# Reshaping a Two-Helix Minibinder Against Protein Adenylyltransferase

The target was protein adenylyltransferase, an enzyme that transfers AMP onto other proteins. The sequence used may be one domain of it.

Target sequence: MFFDDALHYYLTEEDFYDDPFCDKNGVLINNLGISNTKDLNEAEKALSALQNTRLQENISVFLGNFDLQHLQNIHHQLFMDVYPWAGQLRRVNTYKGECIFLHYNSIAPLTDLLFSCLNNNFNHLINNKENIDLVCSFLARFFVVLNYIHPFREGNGRSQCFMLGQILFK

The binder was a small protein of two helices joined by a loop.

Starting design: MTKKEKKKEKLELIKKYAARLIEDFREELESGSIIKFMTPEGAEEYRKELNEKIEYFEKILKL

This is the structural model for those sequences.
Amino acid sequence: MFFDDALHYYLTEEDFYDDPFCDKNGVLINNLGISNTKDLNEAEKALSALQNTRLQENISVFLGNFDLQHLQNIHHQLFMDVYPWAGQLRRVNTYKGECIFLHYNSIAPLTDLLFSCLNNNFNHLINNKENIDLVCSFLARFFVVLNYIHPFREGNGRSQCFMLGQILFK
Amino acid sequence: MTKKEKKKEKLELIKKYAARLIEDFREELESGSIIKFMTPEGAEEYRKELNEKIEYFEKILKL
């Protein structure tokens, strides 16, 4: 498919700018004044665990309509004390030698399509909630794709787990 | 049904979902269609995120 290749070439020339989520030393920009990645990781774990516990105690909390904005709101709730960018989609590609997740320019349009699929099928899932194979096959595939999309700079797993929990308790 | 009985019934259904989702995510870790299109480095990070989902549901099973 050459269309995606041409688009990828054009977009990657613009990807050579600095990572807007990191300071000059490669440490994620944060609200804690931490300039060391190891210390930031420890603080992030502690603070996000407190917020995760709070959210899990109210799994039915209204954070949106099970769309991309809903996922962003979850991320904001989990990480707002840690990151000033909490709730924002990443604007950089993730690299370990080569790009390893979805290109950042594709995140919003492809995630919107994925969530449209979820929302178009919600009533079917609810009407068939006793059919474990149907519900779980759909949700497993949905979150496998979302895992590859990797919408945030960090905190993807915890954000997605909370949303998945909300869907199942619905 | 009482409010307590409805909550217990819902929790049992959620545990059934959790058990099956764990199986589905483990299958993806071993031979999933997406992971085979990733670089080795990308696959490692993808597996880490998928394992986090498995761990979440393992905790649900203990409720």
């Amino acid at each position: 498919m050459f269309f995606d290749d041409a688009l990828h070439y054009y977009l990657t020339e613009e990807d050579f700018y600095d990572d807007p989520f990191c300071d000059k030393n490669g440490v994620l920009i944060n609200n804690l004044g931490i300039s060391n990645t190891k210390d930031l990781n420890e603080a992030e774990k502690a603070l996000s665990a407190l917020q995760n516990t709070r959210l899990q105690e109210n799994i039915s909390v209204f954070l949106g309509n099970f769309d991309l904005q809903h996922l962003q709101n979850i991320h904001h709730q989990l990480f707002m004390d840690v990151y000033p960018w909490a709730g924002q989609l990443r604007r950089v590609n993730t690299y370990k030698g080569e790009c390893i997740f979805l290109h950042y320019n594709s995140i919003a349009p492809l995630t919107d399509l994925l969530f449209s699929c979820l929302n178009n099928n919600f009533n079917h899932l609810i009407n068939n909630k006793e059919n474990i194979d149907l519900v779980c096959s759909f949700l497993a595939r949905f979150f496998v794709v979302l895992n590859y999309i990797h919408p945030f700079r960090e905190g993807n797993g915890r954000s997605q787990c909370f949303m998945l929990g909300q869907i199942l308790f619905k | 049904m009482t409010k307590k009985e409805k909550k217990k019934e819902k929790l049992e259904l959620i545990k059934k979902y959790a058990a099956r989702l764990i199986e589905d995510f483990r299958e993806e870790l071993e031979s999933g269609s997406i992971i085979k299109f990733m670089t080795p480095e990308g696959a490692e990070e993808y597996r880490k995120e998928l394992n986090e989902k498995i761990e979440y549901f393992e905790k649900i099973l203990k409720l």

In the starting model, helix 1 ran along a largely greasy strip of the target. Binder Lys10 and Ile14 met target Phe169, Tyr17 reached target Ile132, Val135, Cys136 and Leu168, and Arg20 paired with the acid Asp133. Further along, Leu21 and Phe25 packed against target Ala140 and Leu164. The loop placed Ile34 and Met38 beside target Tyr148. On helix 2, Glu45 paired with target Lys96, Glu52 with target Arg158, and Phe57 covered target Leu164 and Leu168.

Each round below tried substitutions on the best design so far, called the reference. Both the structures and the changes in binding were computed, and none has been tested in the laboratory.

## Round 1: Lys10→Arg/Arg20→Asn

Both positions lie on helix 1. The Lys10 side chain hydrogen-bonded to the backbone of target Phe169 and packed on that residue. Arg20 formed a salt bridge with target Asp133 and lay against target Ile132 and Cys136.

So, the Lys10→Arg/Arg20→Asn variant versus the reference: the variant was predicted to bind far more weakly, and the reference stayed as it was. Neither new side chain could be placed reliably. Asparagine carries no charge, so the likely cost was the lost attraction to target Asp133.

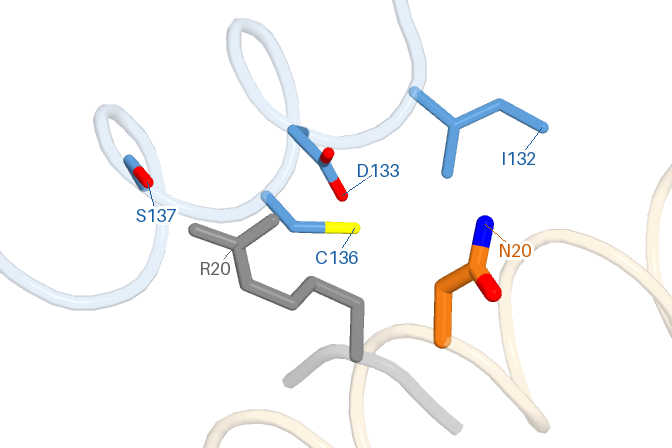
Arg20→Asn near target Ile132, Asp133, Cys136 and Ser137, with the old side chain in gray, the new one in orange and the target's residues in blue. In every panel, a dashed line is a polar contact in that particular model; the text follows the consensus of the predictions, so the two can differ.

## Round 2: Tyr17→Arg/Ile34→Leu

Tyr17, on helix 1, packed on target Ile132, Val135, Cys136 and Leu168, and its side chain hydrogen-bonded to the backbone of target Lys129. Ile34, in the loop, packed on target Val144, Val145 and Tyr148.

With this change made to the binder, the predicted outcome for binding was a steep decline, so neither substitution was kept. The model gave no trustworthy position for either new residue. The contacts therefore could not explain the result or show which substitution mattered more.

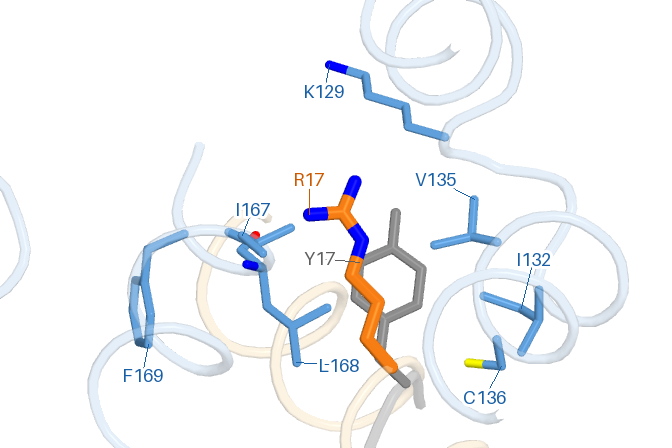
Tyr17→Arg, laid onto the earlier design's pose, near target Lys129, Ile132, Val135, Cys136, Ile167, Leu168 and Phe169.

## Round 3: Leu21→Ala/Phe57→Met

Leu21, on helix 1, packed on target Cys136, Ala140 and Leu164. Phe57, on helix 2, covered target Leu164 and Leu168, so both residues served the same greasy area.

Taken as a pair, Leu21→Ala/Phe57→Met appeared to disfavor binding strongly in the predictions, and the reference was unchanged. The new contacts could not be read with any confidence. Alanine is much smaller than leucine, so lost greasy surface at position 21 may have contributed.

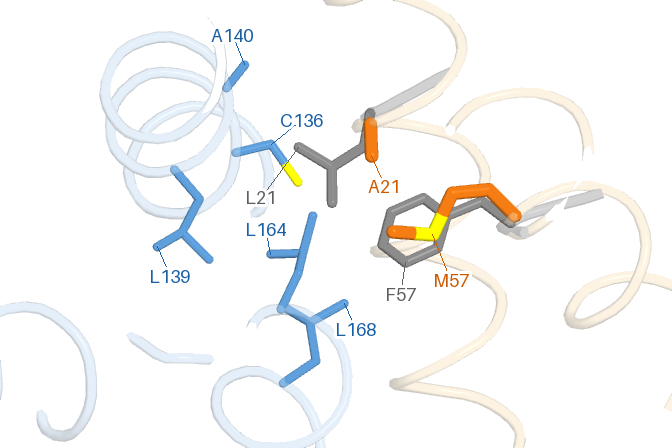
Leu21→Ala and Phe57→Met, laid onto the earlier design's pose, near target Cys136, Leu139, Ala140, Leu164 and Leu168.

## Round 4: Lys16→Ile/Glu49→Leu

Lys16, on helix 1, packed on target Ile132. Glu49, on helix 2, made only slight contact with target Asn147, His150, Asn156 and Gly157.

The Lys16→Ile/Glu49→Leu change seemed to hurt predicted binding badly, and it was dropped. No dependable placement emerged for either side chain. Leucine cannot hydrogen-bond through its side chain, which may have suited the polar surroundings of position 49 poorly.

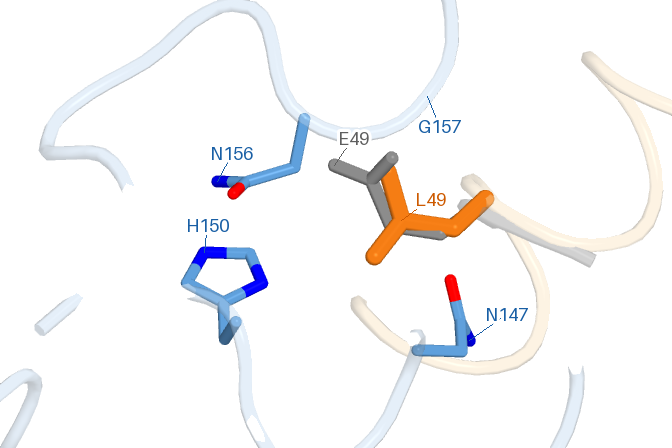
Glu49→Leu near target Asn147, His150, Asn156 and Gly157.

## Round 5: Asp24→Leu/Glu41→Asp

Asp24, on helix 1, packed on target Ala140 despite its negative charge. Glu41, at the start of helix 2, packed on target Lys96.

The binding outlook for Asp24→Leu/Glu41→Asp was likely positive, with a clear predicted gain, and both substitutions entered the reference. Leu24 touched target Cys136 as well as Ala140, and Asp41 still packed on Lys96. Arg20 lost its packing on target Asp133. Removing a charge from a greasy patch probably helped, though the pair was never separated.

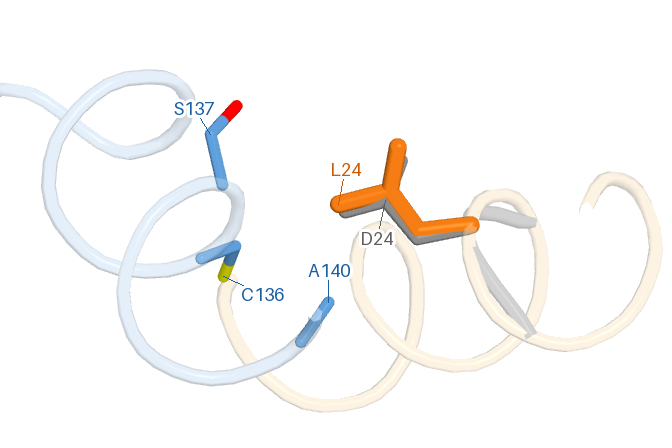
Asp24→Leu near target Cys136, Ser137 and Ala140.

## Round 6: Tyr17→Val/Thr39→Trp

Position 17 still held tyrosine, with its packing on target Ile132, Val135, Cys136 and Leu168 and its hydrogen bond to the backbone of Lys129. Thr39, in the loop, only grazed target Glu98 and Ile100.

So, the Tyr17→Val/Thr39→Trp variant versus the reference: the variant was predicted to bind far more weakly, and it was set aside. The model was unsure where both new residues sat. Valine is smaller and cannot replace tyrosine's hydrogen bond, a plausible part of the loss.

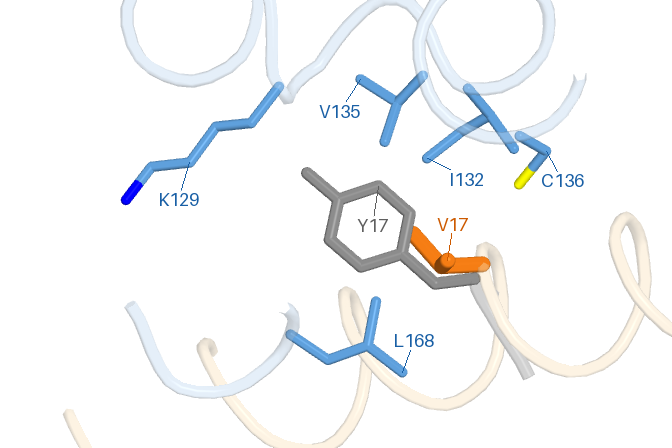
Tyr17→Val near target Lys129, Ile132, Val135, Cys136 and Leu168.

## Round 7: Tyr17→Arg/Lys53→Met

Arginine returned at position 17, now with a different partner and on an updated reference. Tyr17 had the same contacts as before. Lys53, on helix 2, packed on target Phe143, Gln160 and Cys161 and hydrogen-bonded to target Asn147 and Gln160.

With this change made to the binder, the predicted outcome for binding was a clear improvement, and both substitutions were carried forward. Arg17 hydrogen-bonded to the backbone of target Lys129 and Leu168 while packing on Cys136 and Leu168. Met53 packed on target Asn147 and Cys161. The added hydrogen bonding at position 17 may have helped, but the credit cannot be divided.

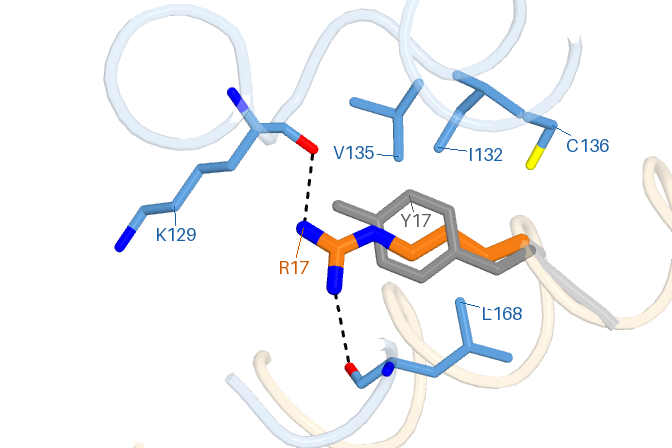
Tyr17→Arg near target Lys129, Ile132, Val135, Cys136 and Leu168.

## Round 8: Leu13→Glu/Ser33→Lys

Leu13, on helix 1, packed on target Glu130. Ser33, in the loop, hydrogen-bonded to target Arg141.

Taken as a pair, Leu13→Glu/Ser33→Lys appeared to disfavor binding strongly in the predictions, so the reference did not change. The new side chains had no reliable positions. Each substitution introduced a charge matching that of the target residue its predecessor had touched, so repulsion is a reasonable suspicion.

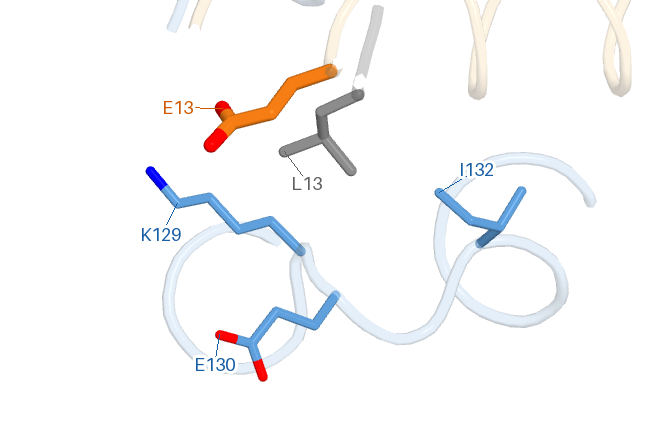
Leu13→Glu near target Lys129, Glu130 and Ile132.

## Round 9: Ile14→Val/Phe57→Leu

Ile14, on helix 1, packed on target Phe169. Phe57, on helix 2, packed on target Leu164 and Leu168. Both substitutions kept a greasy side chain but made it smaller.

The Ile14→Val/Phe57→Leu change seemed to help predicted binding greatly, and both substitutions joined the reference. Val14 packed on target Leu168 and Phe169, while Leu57 kept only Leu164. Elsewhere, Leu13 gained packing on target Lys129, Leu21 on Leu139 and Glu52 on Gly157. Leu21 and Phe25 lost Leu164, and Glu44 lost a salt bridge with Lys96. Smaller side chains may have fitted better, but this mixed exchange does not explain so large a gain.

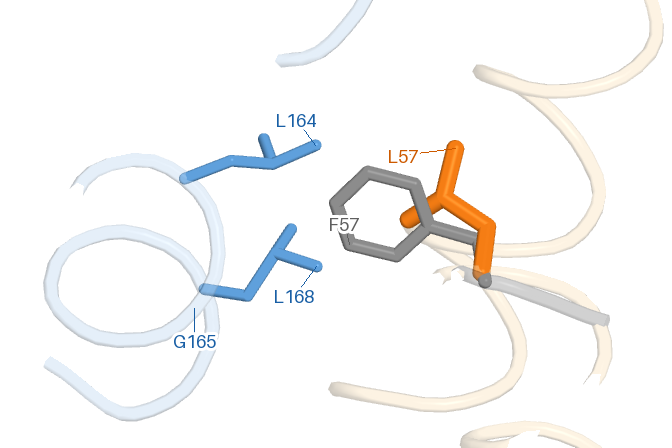
Phe57→Leu near target Leu164, Gly165 and Leu168.

## Round 10: Leu11→Asn/Arg17→Phe

Leu11, on helix 1, brushed target Phe169. Arg17 hydrogen-bonded to the backbone of target Lys129 and Leu168 and packed on Cys136 and Leu168.

The binding outlook for Leu11→Asn/Arg17→Phe was likely negative, with a large predicted loss, and arginine stayed at position 17. Phe17 nevertheless packed on target Lys129, Ile132, Val135, Cys136 and Leu168, and Asn11 still brushed Phe169. Broader packing thus did not bring a better prediction. The loss of Arg17's hydrogen bonds may have counted, as may the polar residue at position 11.

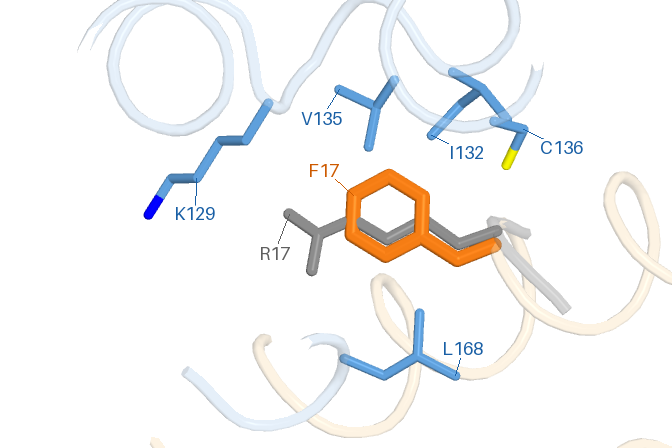
Arg17→Phe near target Lys129, Ile132, Val135, Cys136 and Leu168.

## Round 11: Leu13→Thr/Leu57→Tyr

Leu13 packed on target Lys129 and Glu130 from helix 1. Leu57, on helix 2, packed on target Leu164.

So, the Leu13→Thr/Leu57→Tyr variant versus the reference: the variant was predicted to bind far more weakly, and both leucines remained. Neither replacement settled into a convincing position. Tyrosine is bulkier and more polar than leucine, so it may have suited the space beside target Leu164 poorly.

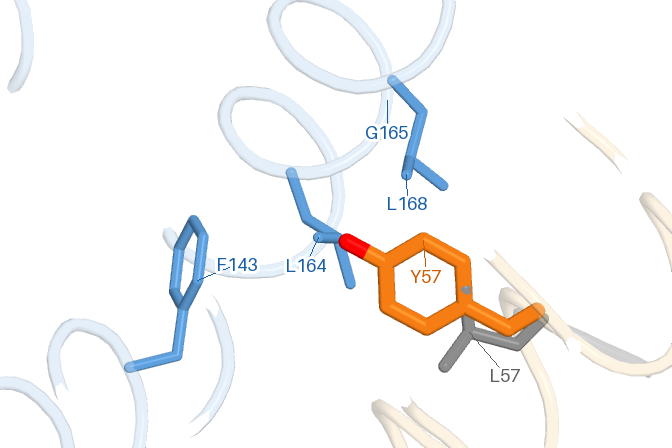
Leu57→Tyr, laid onto the earlier design's pose, near target Phe143, Leu164, Gly165 and Leu168.

## Round 12: Lys10→Ala/Glu45→Asp

Lys10 packed on target Phe169 and hydrogen-bonded to its backbone. Glu45, on helix 2, packed on target Phe101, with Lys96 nearby.

With this change made to the binder, the predicted outcome for binding was essentially no change, and the reference was retained. Ala10 had no lasting contact with the target. Asp45 packed on Phe101 and formed a salt bridge with Lys96. That attraction may have offset the lost lysine contacts.

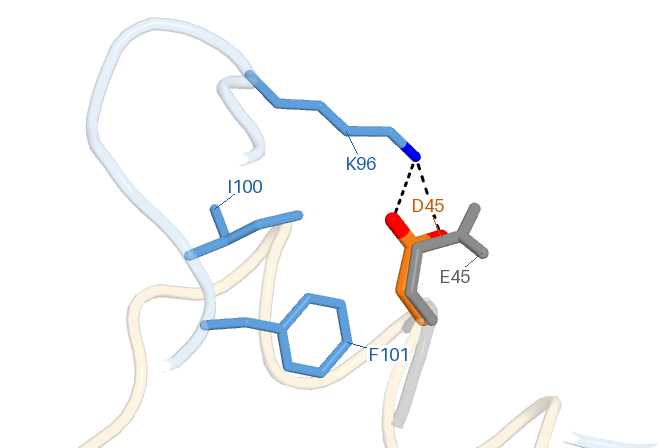
Glu45→Asp near target Lys96, Ile100 and Phe101.

## Round 13: Leu11→Met/Phe25→Val

Leu11 still only brushed target Phe169. Phe25, further along helix 1, packed on target Ala140, Phe143 and Val144.

Taken as a pair, Leu11→Met/Phe25→Val appeared to be binding-neutral in the predictions, so neither was adopted. Met11 packed on Phe169, but Val25 held no steady contact. On helix 2, Glu44 regained its salt bridge with target Lys96, Glu45 packed on Ile100 and Glu49 on Asn147. Tyr46 lost a backbone hydrogen bond to Asn147, and Glu49 lost one to His150. Gains and losses may have roughly cancelled.

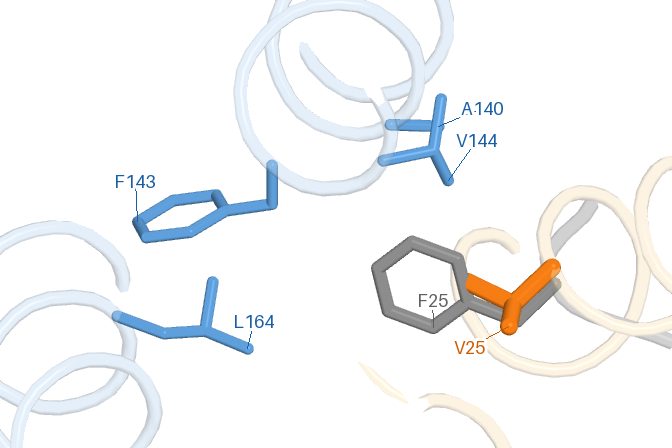
Phe25→Val near target Ala140, Phe143, Val144 and Leu164.

## Round 14: Arg17→Met/Glu52→Phe

Arg17 kept its hydrogen bonds to the backbone of target Lys129 and Leu168, and its packing on Cys136 and Leu168. Glu52, on helix 2, packed on target Gly157 and hydrogen-bonded to the backbone of Arg158.

The Arg17→Met/Glu52→Phe change seemed to help predicted binding clearly, and both substitutions were carried forward. Met17 packed on target Lys129, Cys136 and Leu168, and Phe52 on Gly157, Arg158 and Cys161. Leu11 now packed on Phe169 and Glu45 on Ile100, although Lys48 came close to the like-charged Lys96. Extra greasy contact probably outweighed the lost hydrogen bonds.

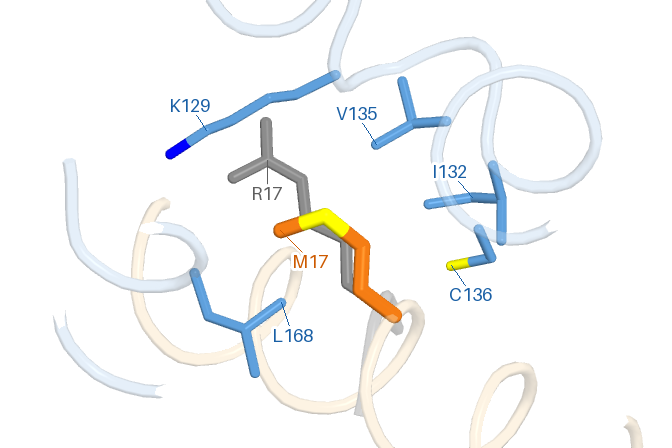
Arg17→Met near target Lys129, Ile132, Val135, Cys136 and Leu168.

## Round 15: Glu28→Gln/Glu45→Lys

Glu28, near the end of helix 1, packed on target Val144. Glu45 formed a salt bridge with target Lys96 and packed on Lys96, Ile100 and Phe101.

The binding outlook for Glu28→Gln/Glu45→Lys was likely negative, with a clear predicted loss, and both glutamates stayed. Gln28 still packed on Val144. Lys45 kept Phe101 and found a salt bridge with target Glu154, but gave up the one with Lys96. Placing a positive charge near Lys96 was the likelier cost.

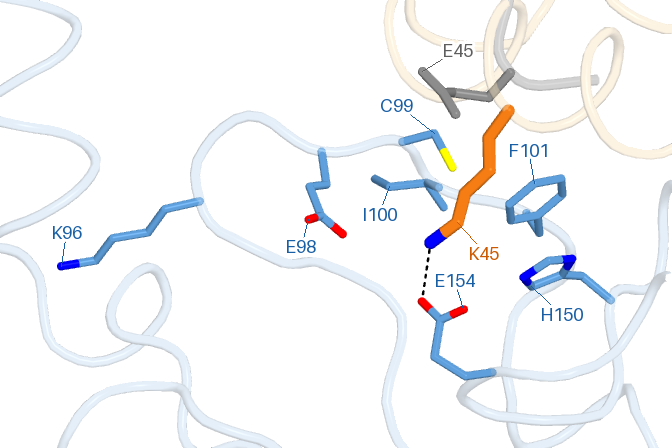
Glu45→Lys near target Lys96, Glu98, Cys99, Ile100, Phe101, His150 and Glu154.

## Round 16: Glu28→Pro/Leu50→Phe

Glu28 packed on target Val144 from within helix 1. Leu50, on helix 2, made light contact with target Asn147.

So, the Glu28→Pro/Leu50→Phe variant versus the reference: the variant was predicted to bind far more weakly, and it was not kept. Phe50 packed on target Val144 and Asn147, but Pro28 had no steady contact. Leu21, Phe25 and Met38 also lost packing on target Leu139, Val144 and Phe101, respectively. Proline tends to disrupt helices, which may explain much of the decline.

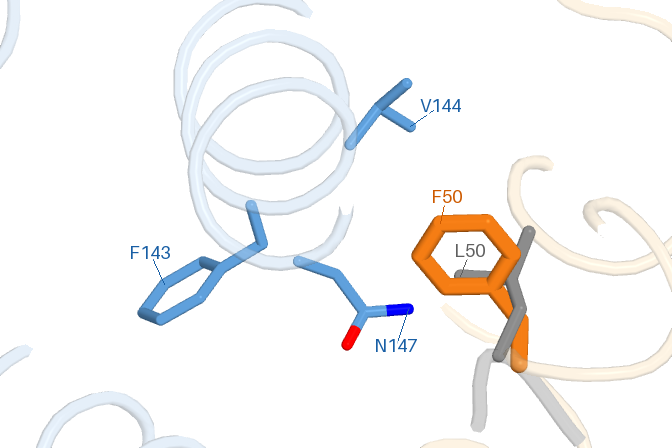
Leu50→Phe near target Phe143, Val144 and Asn147.

## Round 17: Met17→Trp/Leu21→Tyr

Met17 packed on target Lys129, Cys136 and Leu168. Leu21, one turn along helix 1, packed on target Cys136, Leu139, Ala140 and Leu168.

With this change made to the binder, the predicted outcome for binding was a steep decline, and the reference stood. Trp17 packed on target Ile132, Cys136 and Leu168, and Tyr21 added Leu164 to its earlier contacts. However, Lys10 lost its hydrogen bond to Phe169, Leu11 its packing there, and Leu13 its packing on Lys129. Two bulky aromatics may have crowded this face.

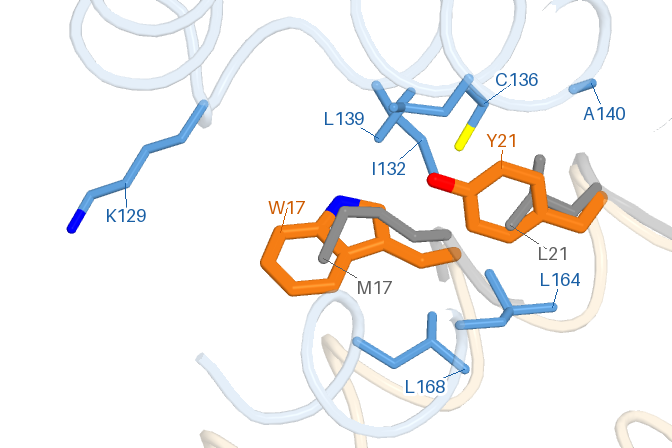
Met17→Trp and Leu21→Tyr near target Lys129, Ile132, Cys136, Leu139, Ala140, Leu164 and Leu168.

## Round 18: Leu24→Ala/Phe25→Leu

Leu24 packed on target Cys136 and Ala140. Its helix 1 neighbor Phe25 packed on target Ala140, Phe143 and Val144.

Taken as a pair, Leu24→Ala/Phe25→Leu appeared to be binding-neutral in the predictions, and the reference was left alone. Ala24 only grazed Ala140, and Leu25 only grazed Ala140 and Val144. Glu49 and Leu50 gained packing on target Asn147, which may have compensated.

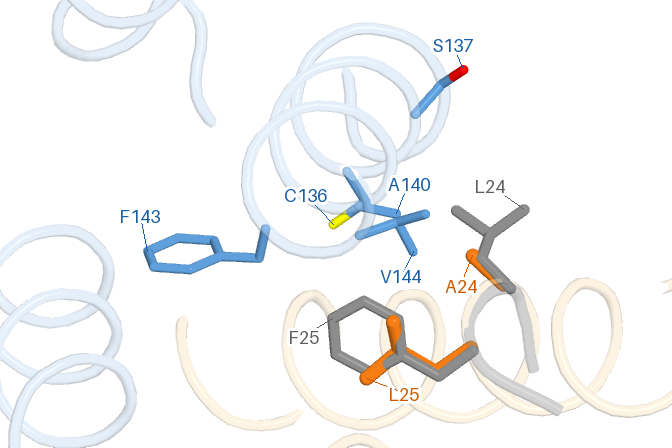
Leu24→Ala and Phe25→Leu near target Cys136, Ser137, Ala140, Phe143 and Val144.

## The best design

The reference from round 14 was the overall best, with a large predicted improvement over the starting design. It carried Ile14→Val, Tyr17→Met, Asp24→Leu, Glu41→Asp, Glu52→Phe, Lys53→Met and Phe57→Leu.

Final design: MTKKEKKKEKLELVKKMAARLIELFREELESGSIIKFMTPDGAEEYRKELNFMIEYLEKILKL

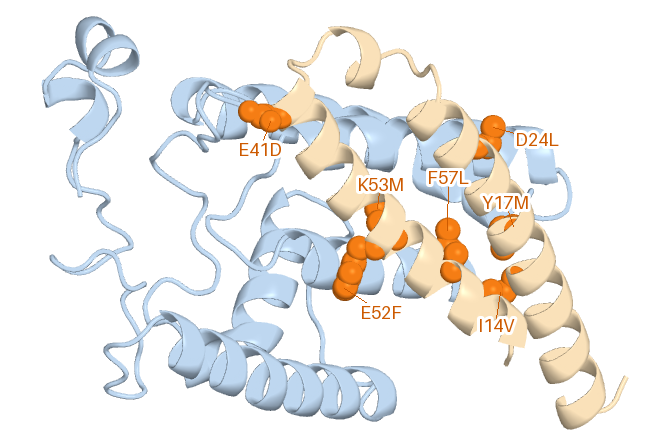
The whole final complex, with the target in pale blue, the binder in pale orange and the side chains that differ from the start shown as orange spheres.

## What this target wants from a binder

The predictions favored a greasy helix 1 face against target Cys136, Ala140, Leu168 and Phe169. Val14, Met17, Leu21 and Leu24 supplied it in the best design. Position 17 was sensitive to context: arginine appeared in both a losing and a winning pair, and methionine then did better alongside Phe52. Leu21 is best kept, since alanine and tyrosine both fell in losing pairs. At position 24, the uncharged residues fared well, and alanine matched leucine when paired with a change at 25. Position 25 tolerated smaller greasy residues in the pairs tried.

Charge mattered at the edges. An acid at position 45 suited target Lys96, and aspartate served about as well as glutamate in its pair, while lysine belonged to a losing one. Keeping Arg20 opposite target Asp133 is the cautious choice. Lys10 looked less essential, because alanine there was part of a neutral pair.

On helix 2, the favored design used Phe52 and Met53 around target Cys161, and Leu57 against Leu164. Methionine and tyrosine at position 57 both came in losing pairs. Tyr46 and Tyr56 also made contacts, but neither was varied, so their importance remains open.

The predictions advise against proline at position 28, charges that match the facing target residue, and bulky aromatics at 17 and 21 together. Because every round changed two residues, these lessons are leads for single-substitution tests, not settled rules.